The binder, an antibody Fv, covers a proline-rich loop, the adjoining strand and a charged helix on its target, an AlpA family phage regulatory protein from Hyphomicrobiales. All structures and outcomes here are computed predictions, with nothing measured in an assay.

Target sequence: MLPFAPKVRCKLSNKLPETGFVRLKSIIGPTGPIPISKSSWWKGIREGRFPPPQKLGPRTSVWPVESIRDLIEKHTVK

Starting binder: VH: QVQLVETGGGLVQPGGSLRLSCEASEITFGDYPMTWVRQAPGKGLEWVSLIRASGRTRLSDSLKGRFTVSRDNSKNTMNLEMNSLRAGDTAVYYCARGRRPYWYDLGVWGQGTTVTVSS VL: AIQLTQSPSSLSASVGDRVTITCQATHDVTLYFNWYQQKPGKAPKLLIYDIKKLHTGVPSRFSGSGFGTTFTFTISSLQPEDIATYFCHQFYNNRLIFGPGTKVEIK

Here is the predicted structure of the unmutated complex.
């Protein structure tokens, strides 16, 4: 039996912008580099494991891209 | 009860250099971005620098090229290297960090260390 | 170039008065907003984070509110120990930005 599903690993070729802000869909799920659910993402924020959002206008949550890069590096290096 | 302690302040002549250190009392230091904030006599708070847990840095635009921030997570320290000092750099320098990792609501502050640039 | 302004720059009020300080951002984005108290010779102390949340141990007479580019800080009943300078603060685009401060004194 294979130890893992092929081709399911994070698609790091889906590059984050070098600077600026990103929205949730660019962070998690099939369109982002971190393969977790939306509920797990918000739970991690509540628990202090993931960076909190900033608001960009009404009802729009964004994250500084550097915060997301730091998170990815912390959990994927080693 | 987290404590941050700044050291390295003193009197220095214009054009001189100084190195400040911030030592933290907590083993989770490596999880927190750290900041330097300064305050000139009788003035408001001025942000100096940010260093993320990863070591990525950002300095205030006016201080680029003169100041460098670094950290050593094995020693629970952050440092500020200050070069080409000017009278306008006279201030109390605080280290601070957020209430939680990735937060910049500065809930933990040191007592500050005083830098005086005078001929 | 994000800047914060505060008004008034200073004020004097009587014990028991309601005090309101306004902070205005030059950018039209809604961001995390914090308020600090600083007494002479002391380090700043976080009072309010995330616009309206009280930091641990902060008395309930302190409050914050805001939306858009305008944020307010209120002391509902000024006490003698509230003599201090108050700073607003936000984090935006990897920068920490402080307002110029409002000095609060007792008449």
């Amino acid at each position: 039996m294979l130890p893992f599903a092929p081709k399911v690993r994070c698609k790091l070729s889906n590059k984050l912008p070098e600077t600026g802000f990103v929205r949730l869909k660019s962070i998690i799920g099939p369109t982002g580099p971190i393969p977790i659910s939306k509920s797990s993402w918000w739970k991690g924020i509540r628990e202090g494991r993931f960076p909190p959002p900033q608001k960009l206008g009404p009802r729009t949550s964004v994250w500084p891209v550097e915060s997301i890069r730091d998170l990815i590096e912390k959990h994927t290096v080693k | 009860q987290v404590q941050l302690v700044e050291t390295g302040g003193g009197l220095v002549q214009p054009g001189g250099s100084l190195r400040l250190s911030c030592e933290a009392s907590e083993i989770t230091f490596g999880d927190y971005p750290m900041t330097w904030v300064r305050q000139a006599p009788g003035k408001g708070l001025e942000w100096v620098s940010l260093i993320r847990a990863s070591g990525r840095t950002r300095l205030s635009d006016s201080l680029k090229g003169r100041f460098t921030v670094s950290r050593d997570n094995s020693k629970n320290t952050m440092n500020l290297e200050m070069n080409s000092l000017r009278a306008g750099d006279t201030a109390v320098y605080y280290c601070a960090r957020g209430r939680r990792p990735y937060w910049y609501d500065l809930g933990v502050w040191g007592q500050g260390t005083t830098v005086t640039v005078s001929s | 170039a994000i800047q914060l302004t505060q008004s008034p720059s200073s004020l004097s009020a009587s014990v028991g008065d309601r005090v309101t300080i306004t902070c205005q951002a030059t950018h039209d984005v809604t961001l995390y907003f914090n308020w600090y108290q600083q007494k002479p010779g002391k380090a700043p102390k976080l009072l309010i984070y995330d616009i309206k949340k009280l930091h641990t141990g902060v008395p309930s007479r302190f409050s914050g509110s805001g939306f858009g580019t305008t944020f307010t800080f209120t002391i509902s009943s000024l006490q003698p120990e509230d003599i201090a300078t108050y700073f607003c603060h936000q984090f935006y685009n990897n920068r920490l930005i402080f307002g110029p401060g409002t000095k609060v004194e007792i008449k």

Numbering is sequential along each chain. Binder residues are marked heavy or light, and all others belong to the target.

## Design 1

What happens with heavy R52Y, S54K, R56K and Y102W?

Predicted binding is weaker, so the start remains the parent sequence, the one each new design builds on. Both replaced CDR-H2 arginines form salt bridges with target Asp70, heavy Ser54 hydrogen-bonds to it, and heavy Tyr102 packs against Arg49, Phe50, Pro51 and Leu71. Disturbing these contacts may be costly, but the design has no reliable pose to inspect.

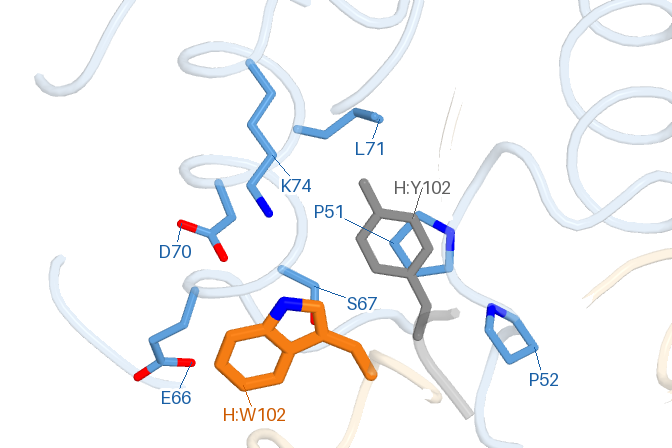
Heavy Y102W, with the old side chain gray, the new one orange, and target residues including Pro51, Asp70 and Leu71 blue. The close-ups each come from a single predicted structure, whose polar contacts are dashed; a bond that most other predictions lack is treated as absent in the text.

## Design 2

How do heavy A53P and R56Y fare with light L31F and K52S?

They are predicted to stabilize the complex and are carried forward. Heavy Tyr56 rests against target Glu66, giving up arginine's salt bridges to Asp70 and Glu73. Light Phe31 covers Pro52 and Pro53, whereas leucine meets Gln54. Heavy Pro53 only grazes Asp70, and light position 52 has no steady contact. Aromatic rings stack well on proline, a plausible benefit, though no substitution is isolated.

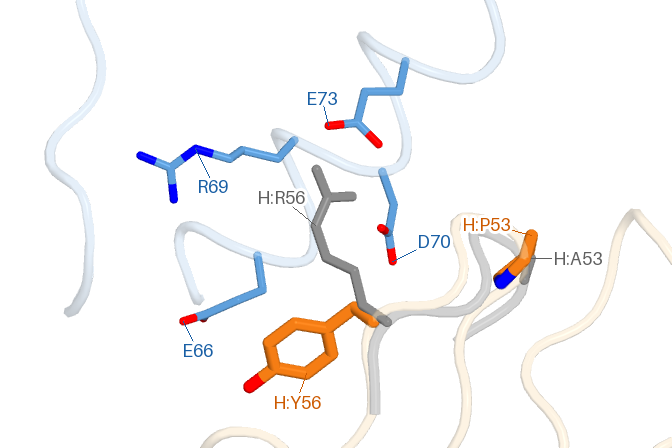
Heavy R56Y and A53P beside target Glu66, Arg69, Asp70 and Glu73.

## Design 3

What follows from heavy D31E with light F31V, F91S and N94K?

The design scores far below the parent sequence and cannot be placed with confidence. Valine may be too small to replace light Phe31 on target Pro52 and Pro53, and lysine may not reproduce the hydrogen bond from light Asn94 to Glu66.

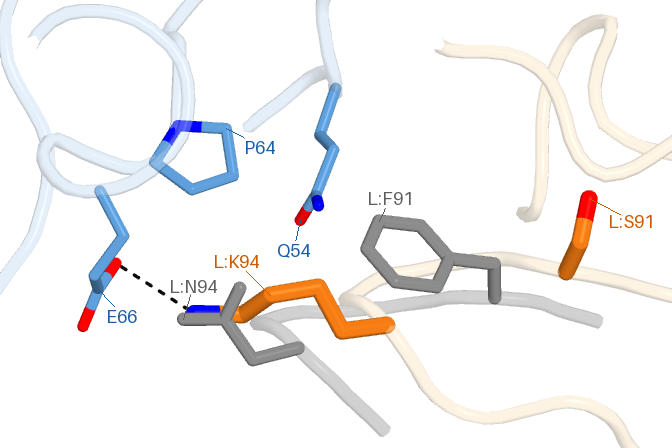
Light N94K and F91S with target Gln54, Pro64 and Glu66.

## Design 4

What do heavy G30S and P33A do in CDR-H1?

The pair is predicted to be harmful. Neither position steadily touches the target before or after, so the effect is probably indirect. Elsewhere, heavy Arg52 loses packing against Glu66 and light Phe31 against Pro52, while heavy Arg100 gains it against Gly48.

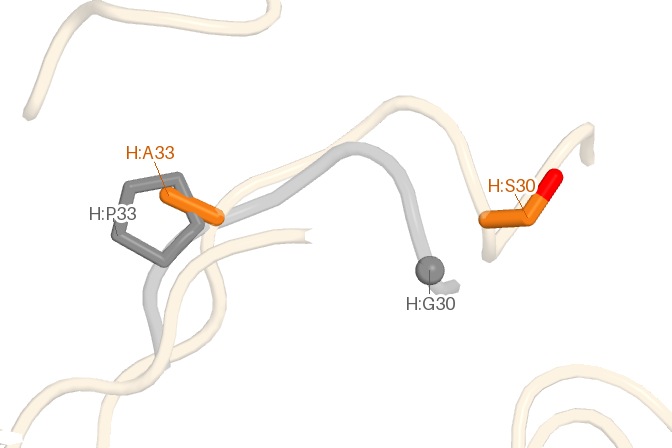
Heavy G30S and P33A, with no target residue near enough to draw.

## Design 5

How does predicted binding respond to light D28E and F91L?

It is much weaker. In the parent sequence, light Asp28 lies against target Lys55 and light Phe91 brushes Gln54. The longer acid or the missing ring could unsettle these loops, but no dependable pose shows which.

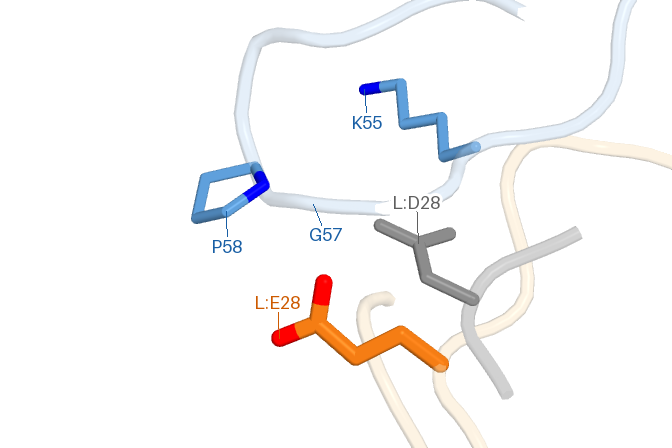
Light D28E, overlaid on the earlier pose, near target Lys55, Gly57 and Pro58.

## Design 6

What is the effect of heavy Y56D with light F31M?

They are predicted to destabilize the complex greatly, leaving its geometry uncertain. Aspartate would put a negative charge where heavy Tyr56 meets target Glu66, suggesting repulsion. Methionine removes the ring that lies on Pro52 and Pro53.

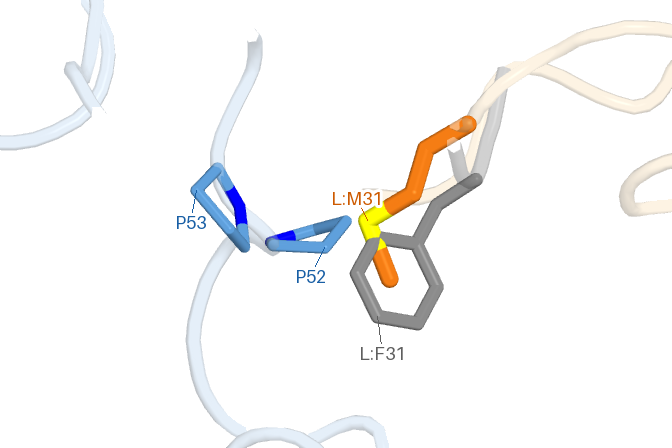
Light F31M, overlaid on the earlier pose, beside target Pro52 and Pro53.

## Design 7

Where does heavy G30S with R52L place the design?

It scores above the parent sequence and replaces it. Heavy Arg52's salt bridge to target Asp70 and hydrogen bond to Ser67 give way to leucine packing against Asp70. Heavy Ser54 gains a backbone hydrogen bond to Asp70, so the smaller neighbor may let CDR-H2 settle against the helix. Heavy Ser30 makes no steady contact but could contribute indirectly.

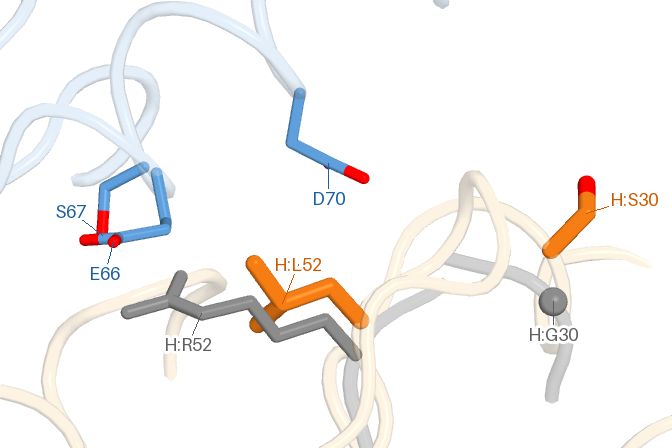
Heavy R52L and G30S with target Glu66, Ser67 and Asp70.

## Design 8

What comes of heavy G107D with light F91Y?

Predicted binding is weaker. Light position 91 trades a faint contact with target Gln54 for faint ones with Pro64 and Ser67, and heavy position 107 has no steady contact either way. These contacts do not explain the result.

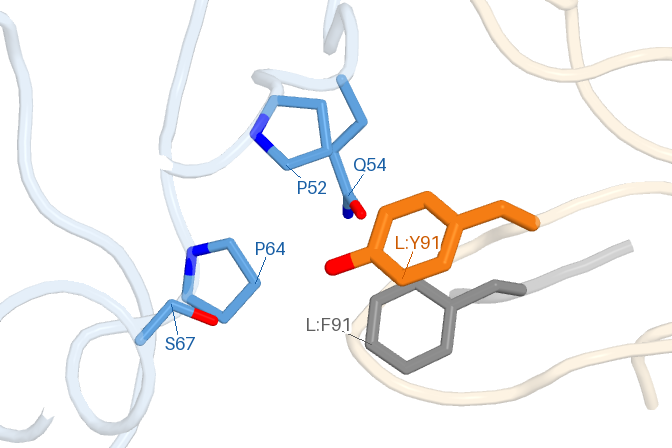
Light F91Y among target Pro52, Gln54, Pro64 and Ser67.

## Design 9

How does heavy P53M combine with light Y32F, Y92Q and N94Q?

The set is predicted to be harmless but no real help, so it is not kept. Heavy Met53 adds a backbone hydrogen bond to target Asp70, light Phe32 retains Pro52, and light Gln94 packs against Pro64. Light Gln92 loses Gln54, which light Asn93 takes up in place of Phe21. Gains and losses may cancel.

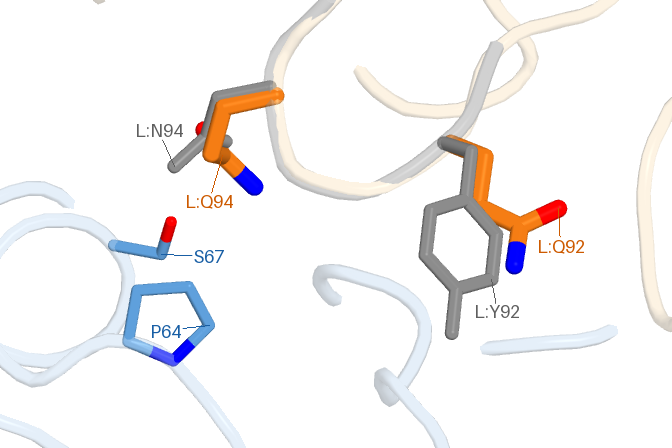
Light N94Q and Y92Q near target Pro64 and Ser67, with the old binder overlaid on the new pose.

## Design 10

What happens when heavy P33A accompanies light F91Y?

Predicted binding is stronger, and both join the parent sequence. Light Tyr91 packs against target Pro52 and Gln54, where phenylalanine only skims Gln54. Heavy Ala33 makes no steady contact, but heavy Tyr102 gains packing with Leu71, and light Val29 gains a backbone-to-backbone hydrogen bond with Lys55. Both substitutions appear earlier in lower-scoring designs, so the accompanying changes seem to matter.

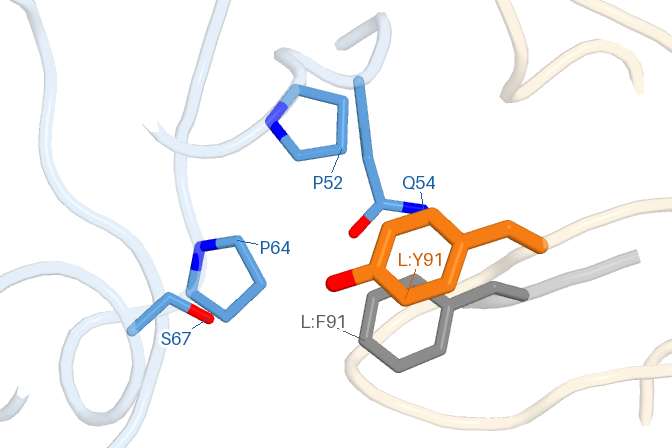
Light F91Y with target Pro52, Gln54, Pro64 and Ser67.

## Design 11

How do heavy L52V and Y102F fare?

They are predicted to be very harmful, and no trustworthy pose emerges. Phenylalanine lacks the hydroxyl that bonds heavy Tyr102 to target Asp70, and valine shortens the side chain lying against Ser67 and Asp70. Either could loosen the hold on the helix.

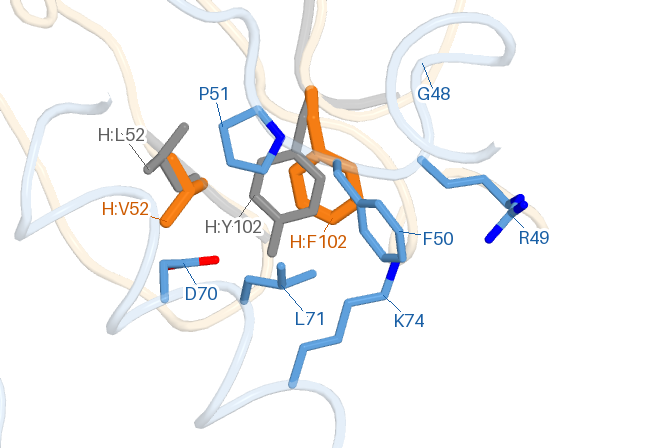
Heavy Y102F and L52V, overlaid on the earlier pose, with target residues including Phe50, Pro51, Asp70 and Leu71.

## Design 12

What do heavy L52H and Y56D do alongside light F31Y and H55Q?

The design scores far below the parent sequence, with its placement unresolved. Heavy Tyr56 lies against target Glu66 and Asp70, so aspartate again risks repulsion. Histidine and tyrosine also add polar groups where heavy Leu52 and light Phe31 provide packing.

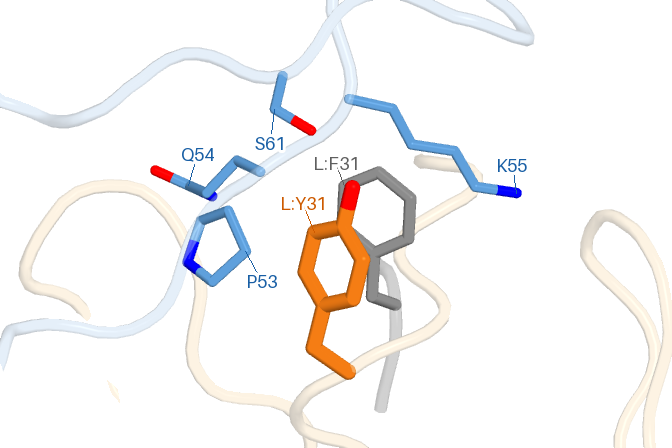
Light F31Y, overlaid on the earlier pose, near target Pro53, Gln54, Lys55 and Ser61.

## Design 13

What results from heavy D31W and S54D with light Y91E and N93G?

Predicted binding is far weaker, with no reliable structure. Tryptophan cannot keep heavy Asp31's salt bridge to target Lys74, and heavy Asp54 would face the acidic Asp70 and Glu73. The light substitutions remove side chains that cover Pro52, Gln54 and Phe21. Any of these could contribute.

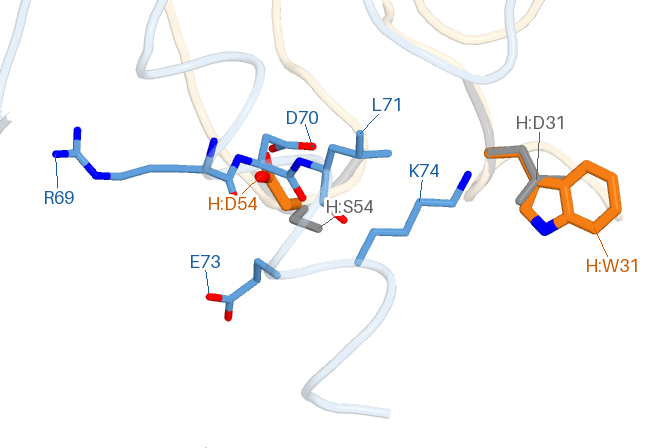
Heavy S54D and D31W, overlaid on the earlier pose, with target residues including Asp70, Glu73 and Lys74.

## Design 14

How does the complex respond to heavy L52Y and W103S?

The pair is predicted to destabilize it. Heavy Trp103 spans target Ile45, Gly48 and Pro52 and hydrogen-bonds to the Phe50 backbone, whereas serine scarcely reaches Gly48. The binder shifts: heavy Tyr52 meets Pro51 and Ser67, heavy Ser54 loses its bonds to the helix backbone, and heavy Arg100 approaches the like-charged Arg49. Either substitution could drive the shift.

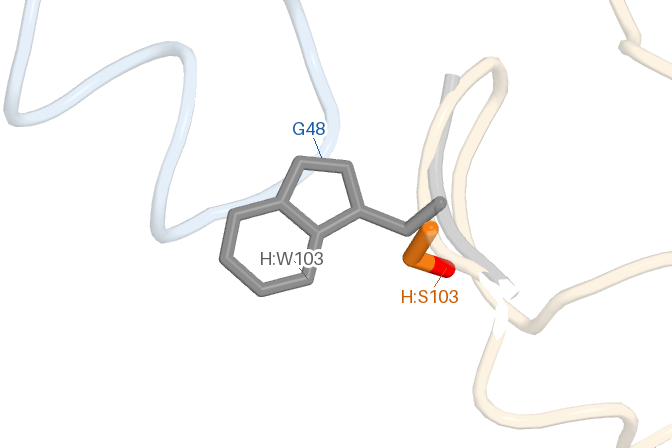
Heavy W103S beside target Gly48, with the old binder overlaid on the new pose.

## Design 15

What about heavy D31Y and L52V with light T30Y and F31M?

This design scores far below the parent sequence. It gives up heavy Asp31's salt bridge to target Lys74, shortens heavy Leu52, and removes light Phe31's ring from Pro53, Gln54 and Lys55. Its pose is too uncertain to point to one cause.

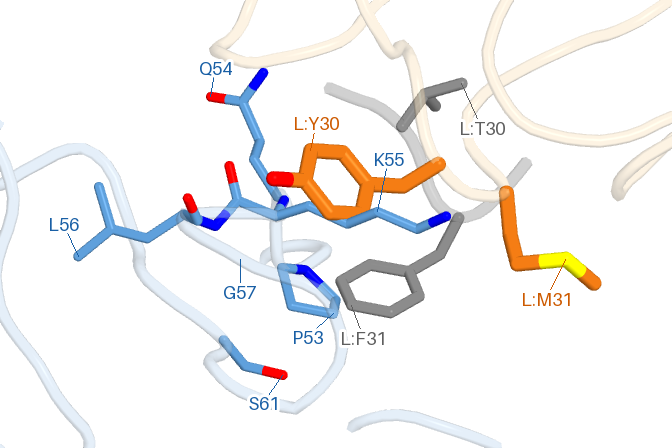
Light F31M and T30Y, overlaid on the earlier pose, with target residues including Pro53, Gln54 and Lys55.

## What the predictions favor

Design 10 is the best overall and scores far above the start, with a moderately confident predicted interface. It carries heavy G30S, P33A, R52L, A53P and R56Y, and light L31F, K52S and F91Y.

Final binder: VH: QVQLVETGGGLVQPGGSLRLSCEASEITFSDYAMTWVRQAPGKGLEWVSLILPSGYTRLSDSLKGRFTVSRDNSKNTMNLEMNSLRAGDTAVYYCARGRRPYWYDLGVWGQGTTVTVSS VL: AIQLTQSPSSLSASVGDRVTITCQATHDVTFYFNWYQQKPGKAPKLLIYDISKLHTGVPSRFSGSGFGTTFTFTISSLQPEDIATYFCHQYYNNRLIFGPGTKVEIK

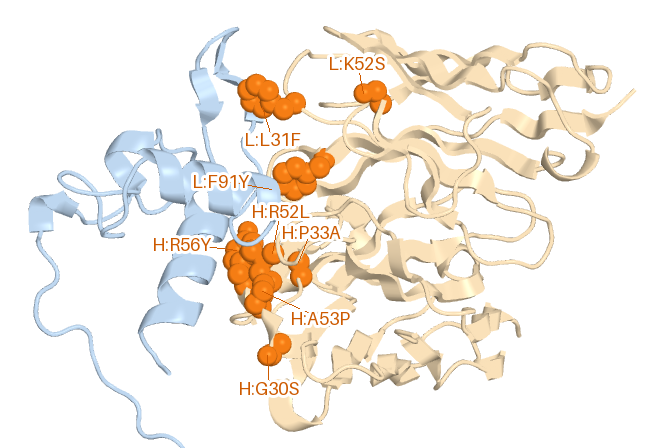
The whole final complex, with the target pale blue, the binder pale orange, and side chains that differ from the start as orange spheres.

The predictions favor aromatic side chains over the target's proline-rich loop and adjoining strand: heavy Tyr102 and Trp103, and light Phe31, Tyr32 and Tyr91. Phenylalanine also appears tolerated at light position 32.

On the helix, they favor surrounding Asp70 with neutral packing and hydrogen bonds from heavy Leu52, Ser54, Tyr56 and Tyr102. Binder acids fit opposite lysines, with heavy Asp31 pairing with Lys74 and light Asp28 with Lys55.

They disfavor acids at heavy positions 54 and 56, replacing heavy Leu52, removing heavy Tyr102's hydroxyl, and losing the rings at heavy position 103 or light positions 31 and 91. Because every design changes several residues, each of these preferences remains an inference.